The surface this binder covered runs across helices, loops and a short strand of a glutamate synthase central-N domain-containing protein from Rhabditida. One part is rich in lysine, arginine and aromatic rings, while another offers leucines, methionines and exposed backbone. The binder was a 63-residue miniprotein with three helices.

The target sequence: MMLSYLQVLKRTTYKGWRTKVIDIVYPTQHDSKGLVPALDRICSEACAAALDGYQVIVLSDRRVCRQLVAISPLLALGAVHQCLLKQQLRMKVAFSMIIYG

The starting binder: MSEDDREFAEGLGEILYTNAMLEGPGATARDPLARIRRNLPDVTDDESDYALETSERMRRANA

Structure prediction before any mutation:
């Protein structure tokens, strides 16, 4: 069964939970040089979401295309997990994932 | 449970599986479940039971 973007959002918002989708992609043209800045962006977005009262963070590669490459889902998940621990925000959120690739 | 309730609970089980994986060897879905229910108290016992079953199915499928 293939989960759509709408199905994931329905599942995570069913009880009125605030869900933040973070795209784990970066421009293809940045090649290997794009990875670290993209991880920094993703972690910054996750910290901001936790502080703004979101309860679920969804890491999504849905936007992957010719112009956008995906970060390894496990790498992105691990990086965000560690960033939130370092900022003492980890316990405020739960992770979910939308992985097409 | 309604179809919508079951769909929610299945999604919760996927969340439990993902979050338990981050908590290291020996972690179970019950740890993230307790945290989620503390933060989001409208999860019912029936939804929790279904979510735990879903999480266990995923754990066994990936063992």
């Amino acid at each position: 069964m293939m989960l759509s973007y709408l199905q994931v959002l329905k599942r995570t918002t069913y009880k009125g939970w605030r869900t933040k989708v973070i795209d784990i992609v970066y421009p293809t043209q940045h090649d290997s040089k794009g990875l670290v800045p993209a991880l920094d962006r993703i972690c910054s977005e996750a910290c901001a979401a936790a502080l703004d009262g979101y309860q679920v963070i969804v890491l999504s590669d849905r936007r992957v295309c010719r112009q956008l490459v995906a970060i390894s889902p496990l790498l992105a998940l691990g990086a965000v997990h560690q960033c939130l621990l370092k900022q003492q925000l980890r316990m405020k959120v739960a992770f979910s994932m939308i992985i097409y690739g | 449970m309604s179809e919508d309730d079951r769909e929610f609970a299945e999604g919760l089980g996927e969340i439990l599986y993902t979050n338990a994986m981050l908590e290291g060897p020996g972690a179970t879905a019950r740890d993230p479940l307790a945290r989620i229910r503390r933060n989001l108290p409208d999860v019912t016992d029936d939804e929790s039971d279904y979510a735990l079953e879903t999480s266990e199915r995923m754990r066994r499928a990936n063992a």

All structures and outcomes here were computed from models of the interface, and none was measured.

At the start, the binder's first helix ran from target K10, R11 and Y14 to target L77 and F95. Its second helix lay against target M91 and A94, the following loop covered target W17, and the third helix reached target K15. Each round mutated the best design so far, called the parent.

Round 1 tried F8->L + E47->P, which was predicted to make the binder far inferior to the parent. Binder F8, in the first helix, had nestled against target Y14, K15 and W17, while E47 in the third formed a salt bridge with target K15. The variant could not be placed reliably on the target. Leucine offers less surface than a ring, and proline removes a charge and can disrupt a helix, so either might have been responsible.

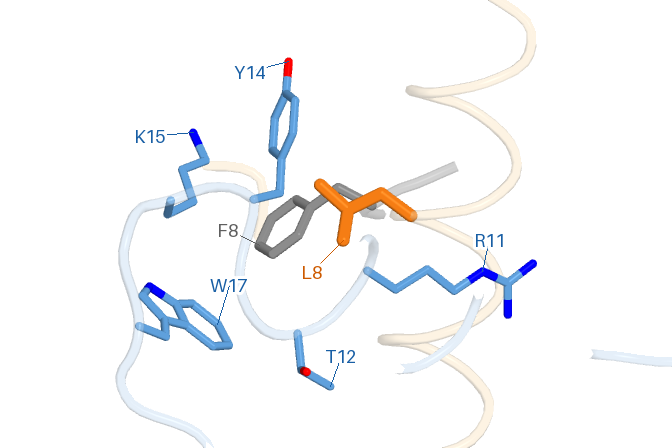
F8->L laid onto the parent's pose near target Y14, K15 and W17, with the old side chain gray, the new one orange and target residues blue. The close-ups each come from a single predicted structure, whose polar contacts are dashed; the description keeps to bonds found in a majority of the models.

With R35->W in round 2, binding was likely to be much poorer. Binder R35, in the second helix, had rested on target M91, close to the like charge of target R90. Tryptophan removed that repulsion, yet no dependable binding arrangement emerged. Perhaps the site suited a long, flexible side chain better than a rigid ring.

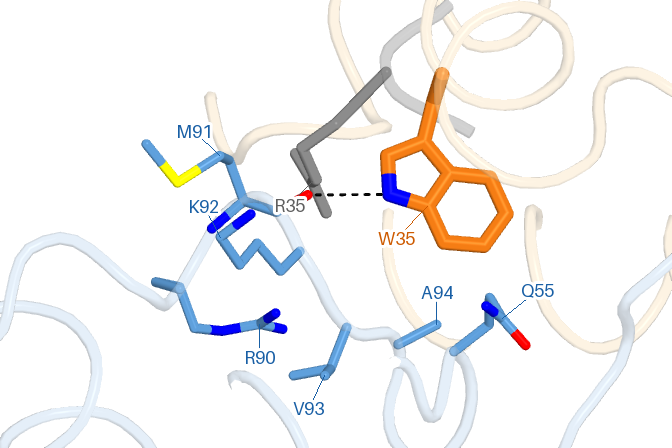
R35->W beside target R90, M91 and K92.

Round 3 brought L40->M, and the predicted effect on binding was favorable. This binder loop position leaned on target W17 and Q55 both before and after, so the contacts alone did not explain the gain. Unbranched, flexible methionine may have fitted the tryptophan more comfortably. This variant became the parent.

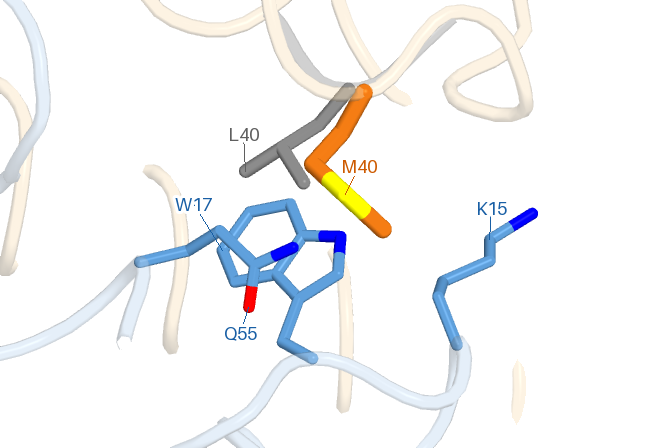
L40->M with target K15, W17 and Q55.

Once S2->N + N39->D was made in round 4, the binder was expected to grip more loosely than the parent. Binder position 2, near the chain's start, only grazed target Y14 in either form. In the second helix, N39 had hydrogen-bonded to the backbone of target M91, whereas aspartate kept no lasting contact. That loss seemed the likelier cause, since an amide can donate a hydrogen bond and a carboxylate cannot.

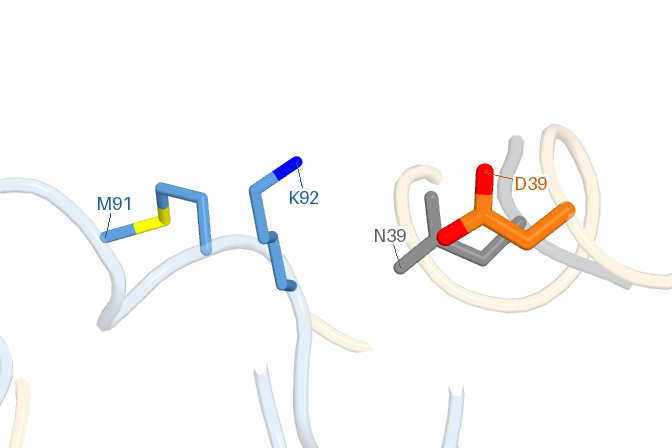
N39->D next to target M91 and K92.

When round 5 introduced E10->V + E14->S, modelled binding was weakened. In the first helix, E10 gave up a salt bridge with target R11, and valine merely brushed target V8. Binder E14 had paired with R11 at the start but lay against target L3 in this parent; serine met target Y5 instead. Binder I15 also lost touch with target S96, so both charge pairing and packing may have mattered.

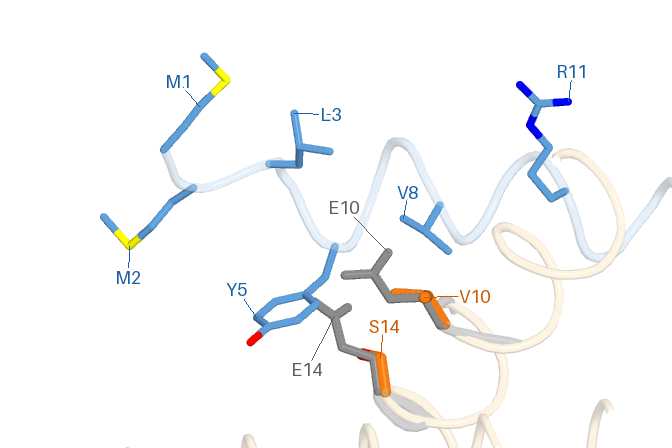
E10->V + E14->S among target L3, Y5, V8 and R11.

In the N19->V variant of round 6, the predicted interaction was greatly weakened. Binder N19, in the first helix, had hydrogen-bonded to target R90 and the backbone of target F95, while also resting against F95. Valine's side chain can make no hydrogen bonds, which plausibly explained why the variant found no convincing position.

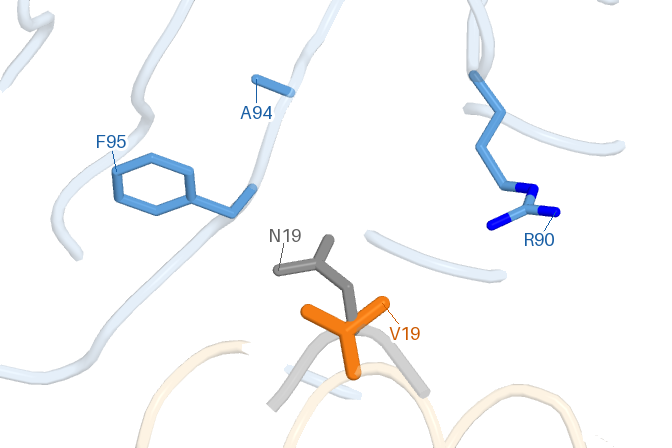
N19->V with target R90, A94 and F95.

Round 7 tested E10->R + I15->L, which by prediction left the binder far inferior to the parent. These first-helix residues had paired with target R11 and touched target S96, respectively, and the new complex was too uncertain to read. Arginine would put a positive charge near R11, and leucine would move a side-chain branch, but their effects could not be separated.

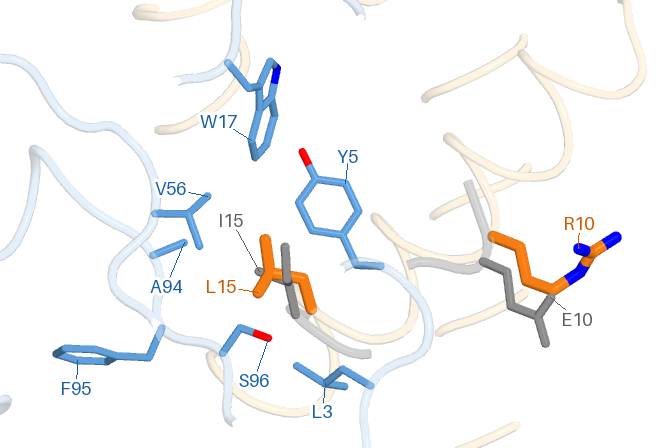
E10->R + I15->L with target residues including L3, W17, A94 and S96.

Given E14->A + V43->T in round 8, binding was expected to be much poorer. Binder E14 had lain against target L3, while V43 in the loop only skimmed target K15 and W17 in this parent. No trustworthy placement emerged. One side chain became shorter and the other more polar, but such modest contacts did not account for so large a drop.

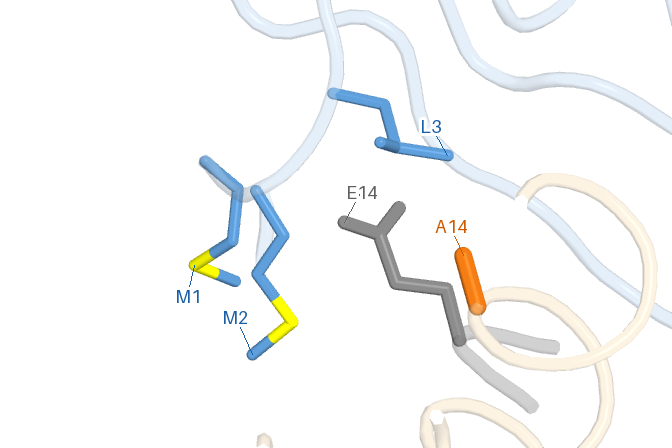
E14->A near target M1, M2 and L3.

Round 9 made E47->R, and the computed effect on binding was strongly unfavorable. The binder's third-helix glutamate had formed a salt bridge with target K15, and with arginine the model could not settle on a complex. Turning an attraction into a repulsion was the simplest explanation.

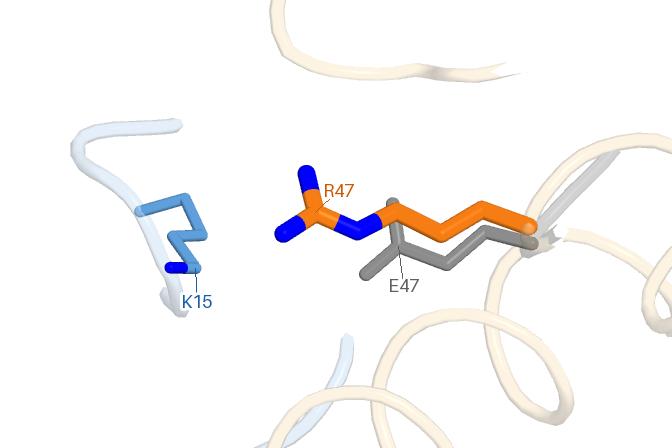
E47->R beside target K15.

With T18->I + M58->I in round 10, the binder was predicted to grip more tightly than the parent. In the first helix, T18 had touched target L77; isoleucine kept that contact and also reached target S96 and M97. In the third helix, M58 had hardly met target M1, and I58 had no consistent partner. The larger, greasier side chain at 18 probably filled the hydrophobic patch better, though neither mutation was tested alone. Both joined M40 in the new parent.

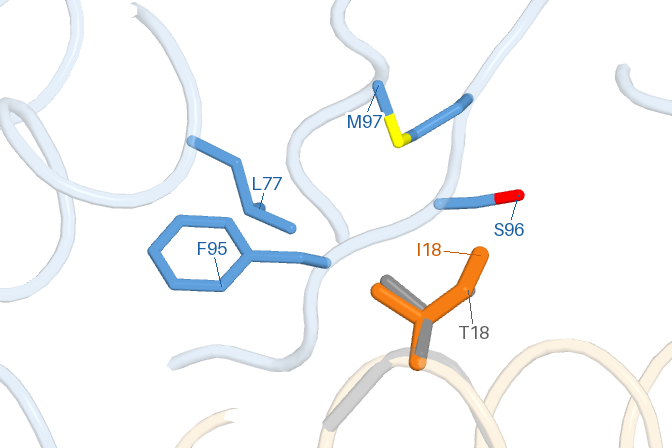
T18->I with target L77, F95, S96 and M97.

When E14->Y + I15->L entered the parent in round 11, modelled binding was sharply weakened. Along the first helix, position 14 moved from target L3 to L6, and position 15 left target S96 for V56 and A94. Binder D4 even gained a salt bridge with target R11. The new contacts did not explain the loss, although the reshaped side chains may have seated the helix less well.

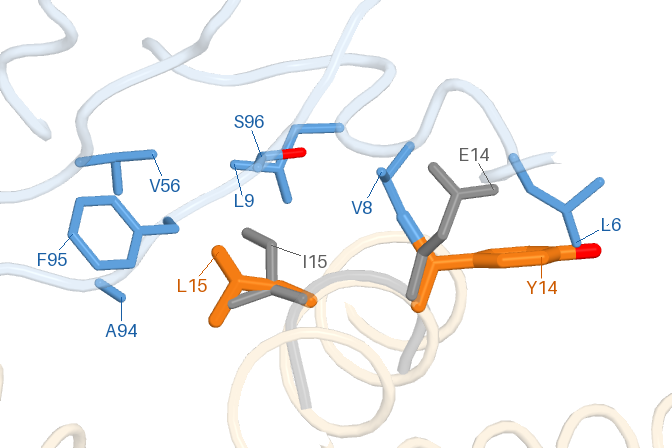
E14->Y + I15->L among target L6, V56, A94 and S96.

In round 12's R35->E variant, the computed interaction was much weaker. A negative charge on the second helix might have attracted target R90, but the binder had no reliable placement at all. Together with round 2, this suggested that arginine's fit against target M91, or some role within the binder itself, outweighed the nearby like charge.

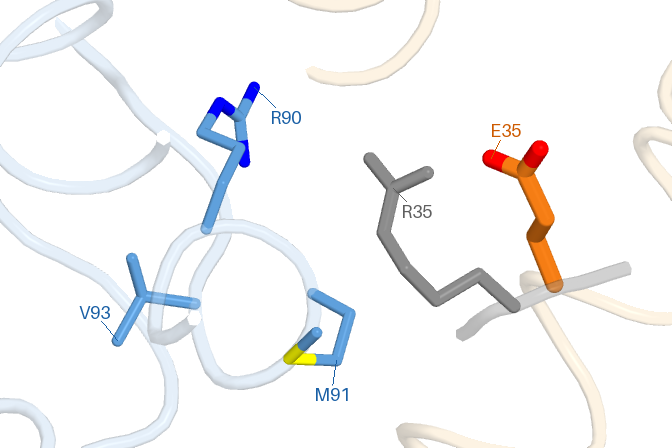
R35->E near target R90, M91 and V93.

Round 13 tried F8->R, which was predicted to make the binder far inferior to the parent. Where the ring had sat among target Y14, K15 and W17, arginine only grazed K15, and the binder shifted. Binder D4 and D5 lost their hold on target Y14, and E7 its salt bridge with target K10. New contacts from binder D4, L12 and E14 to target K15, W17 and L9, respectively, did not compensate. The ring appeared to anchor this end of the first helix.

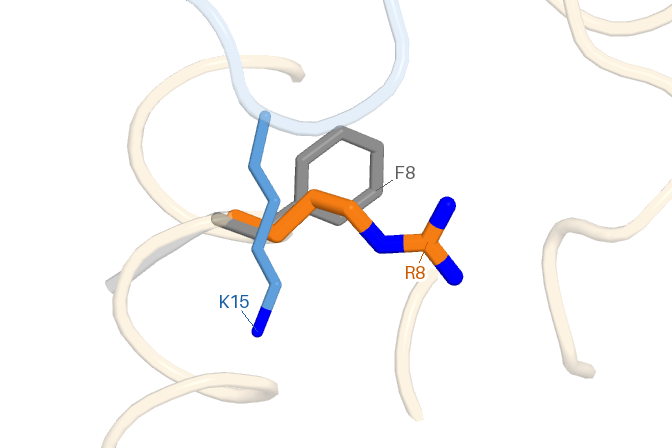
F8->R near target K15, with the old binder laid onto the new pose.

With D4->N in round 14, predicted binding was comparable, and the parent was kept. Early in the first helix, asparagine lost aspartate's salt bridge with target K10 but still rested on target Y14. That bridge seemed dispensable, perhaps because binder E7 also paired with K10.

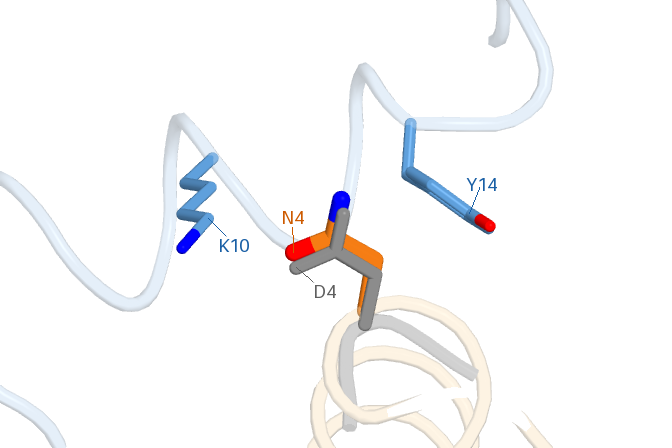
D4->N with target K10 and Y14.

Round 15 combined R35->Y + M40->V, and the modelled effect on binding was strongly unfavorable. Binder R35 had leaned on target M91, and M40 on target W17 and Q55; where the variant sat was unclear. Tyrosine again put a ring at 35, while valine may have been too short to cover W17 from the loop.

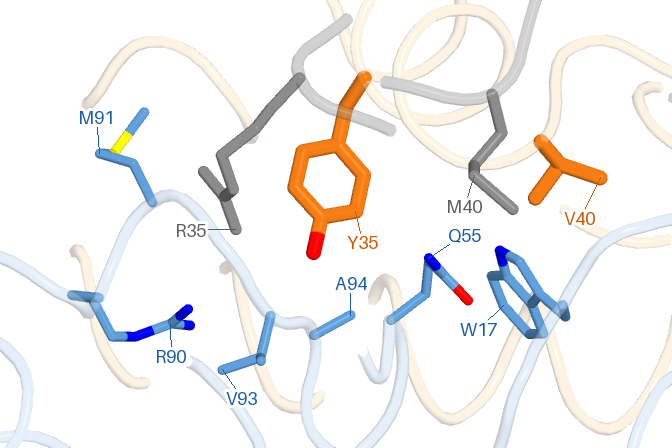
R35->Y + M40->V with target W17, Q55, R90 and M91.

After E10->Q + E14->K in round 16, the binder was expected to hold on far more loosely than the parent. Binder E10 had paired with target R11 and E14 had touched target L3, but the variant gave no credible complex. Removing one negative charge and reversing another probably made the first helix a poor match for this basic surface.

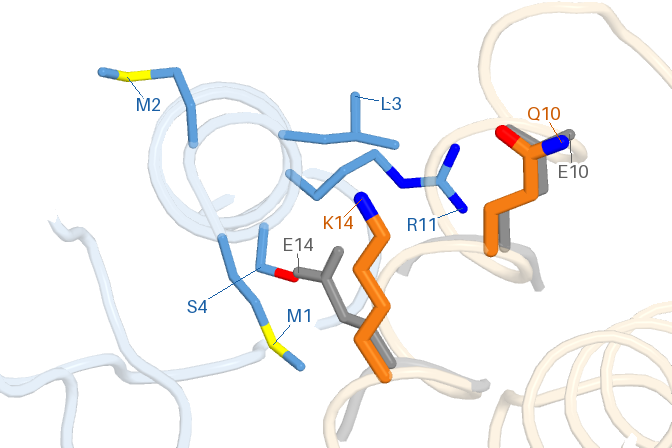
E10->Q + E14->K near target M1, L3 and R11.

When round 17 introduced M40->F, predicted binding was greatly weakened. The ring kept the loop's contact with target W17 but exchanged target Q55 for V56 and A94. Binder R38 now met target M91, and N39 bonded to the backbone of target K92. Meanwhile, binder I18, R35 and I36 lost their packing against target L77, M91 and A94, respectively. The extra bulk seemed to have pried other parts of the interface apart.

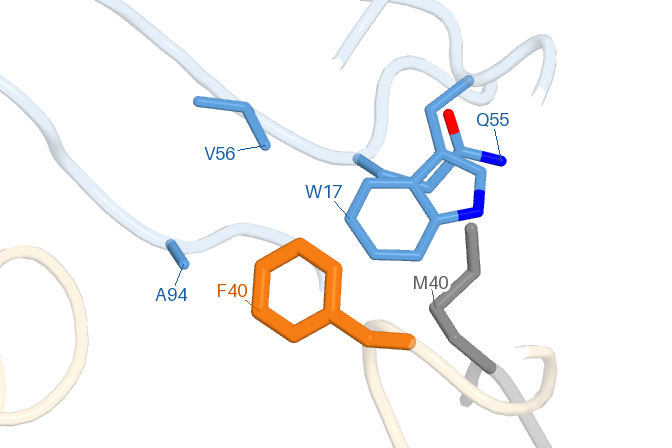
M40->F among target W17, Q55, V56 and A94.

The best design overall came from round 10 and carried L40->M + T18->I + M58->I. It was predicted to bind far better than the start, with a confidently modelled interface.

Its sequence: MSEDDREFAEGLGEILYINAMLEGPGATARDPLARIRRNMPDVTDDESDYALETSERIRRANA

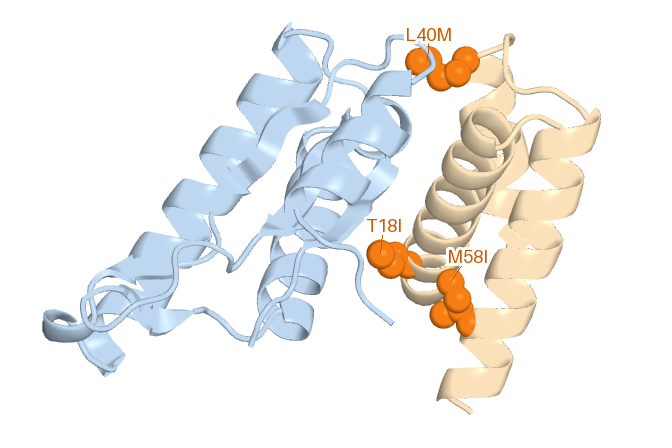
The whole final complex, with the target pale blue, the binder pale orange and the side chains that differ from the start as orange spheres.

Against this target, the predictions favored a first helix with an aromatic ring at 8 for target Y14, K15 and W17, and a hydrogen-bonding amide at 19 for target R90 and the F95 backbone. Isoleucines at 15 and 18 appeared to suit the area around target S96, although both positions were only changed alongside others. Beyond that helix, the preferred binder had arginine at 35 and probably asparagine at 39 against target M91, with flexible methionine at 40 over target W17. Binder L22 and I36 supplied further packing but went untested.

The models also favored acidic side chains facing the target's basic ones, most clearly binder E47 opposite target K15 and probably E10 opposite target R11, while the charge at binder position 4 was optional. Every pair of mutations that replaced binder E14 fared worse. The changes to avoid, by these predictions, were arginine at 8 or 47, valine at 19, a bulky ring at 35 or 40, and a charge reversal at 35, however inviting the neighboring target arginine made it look.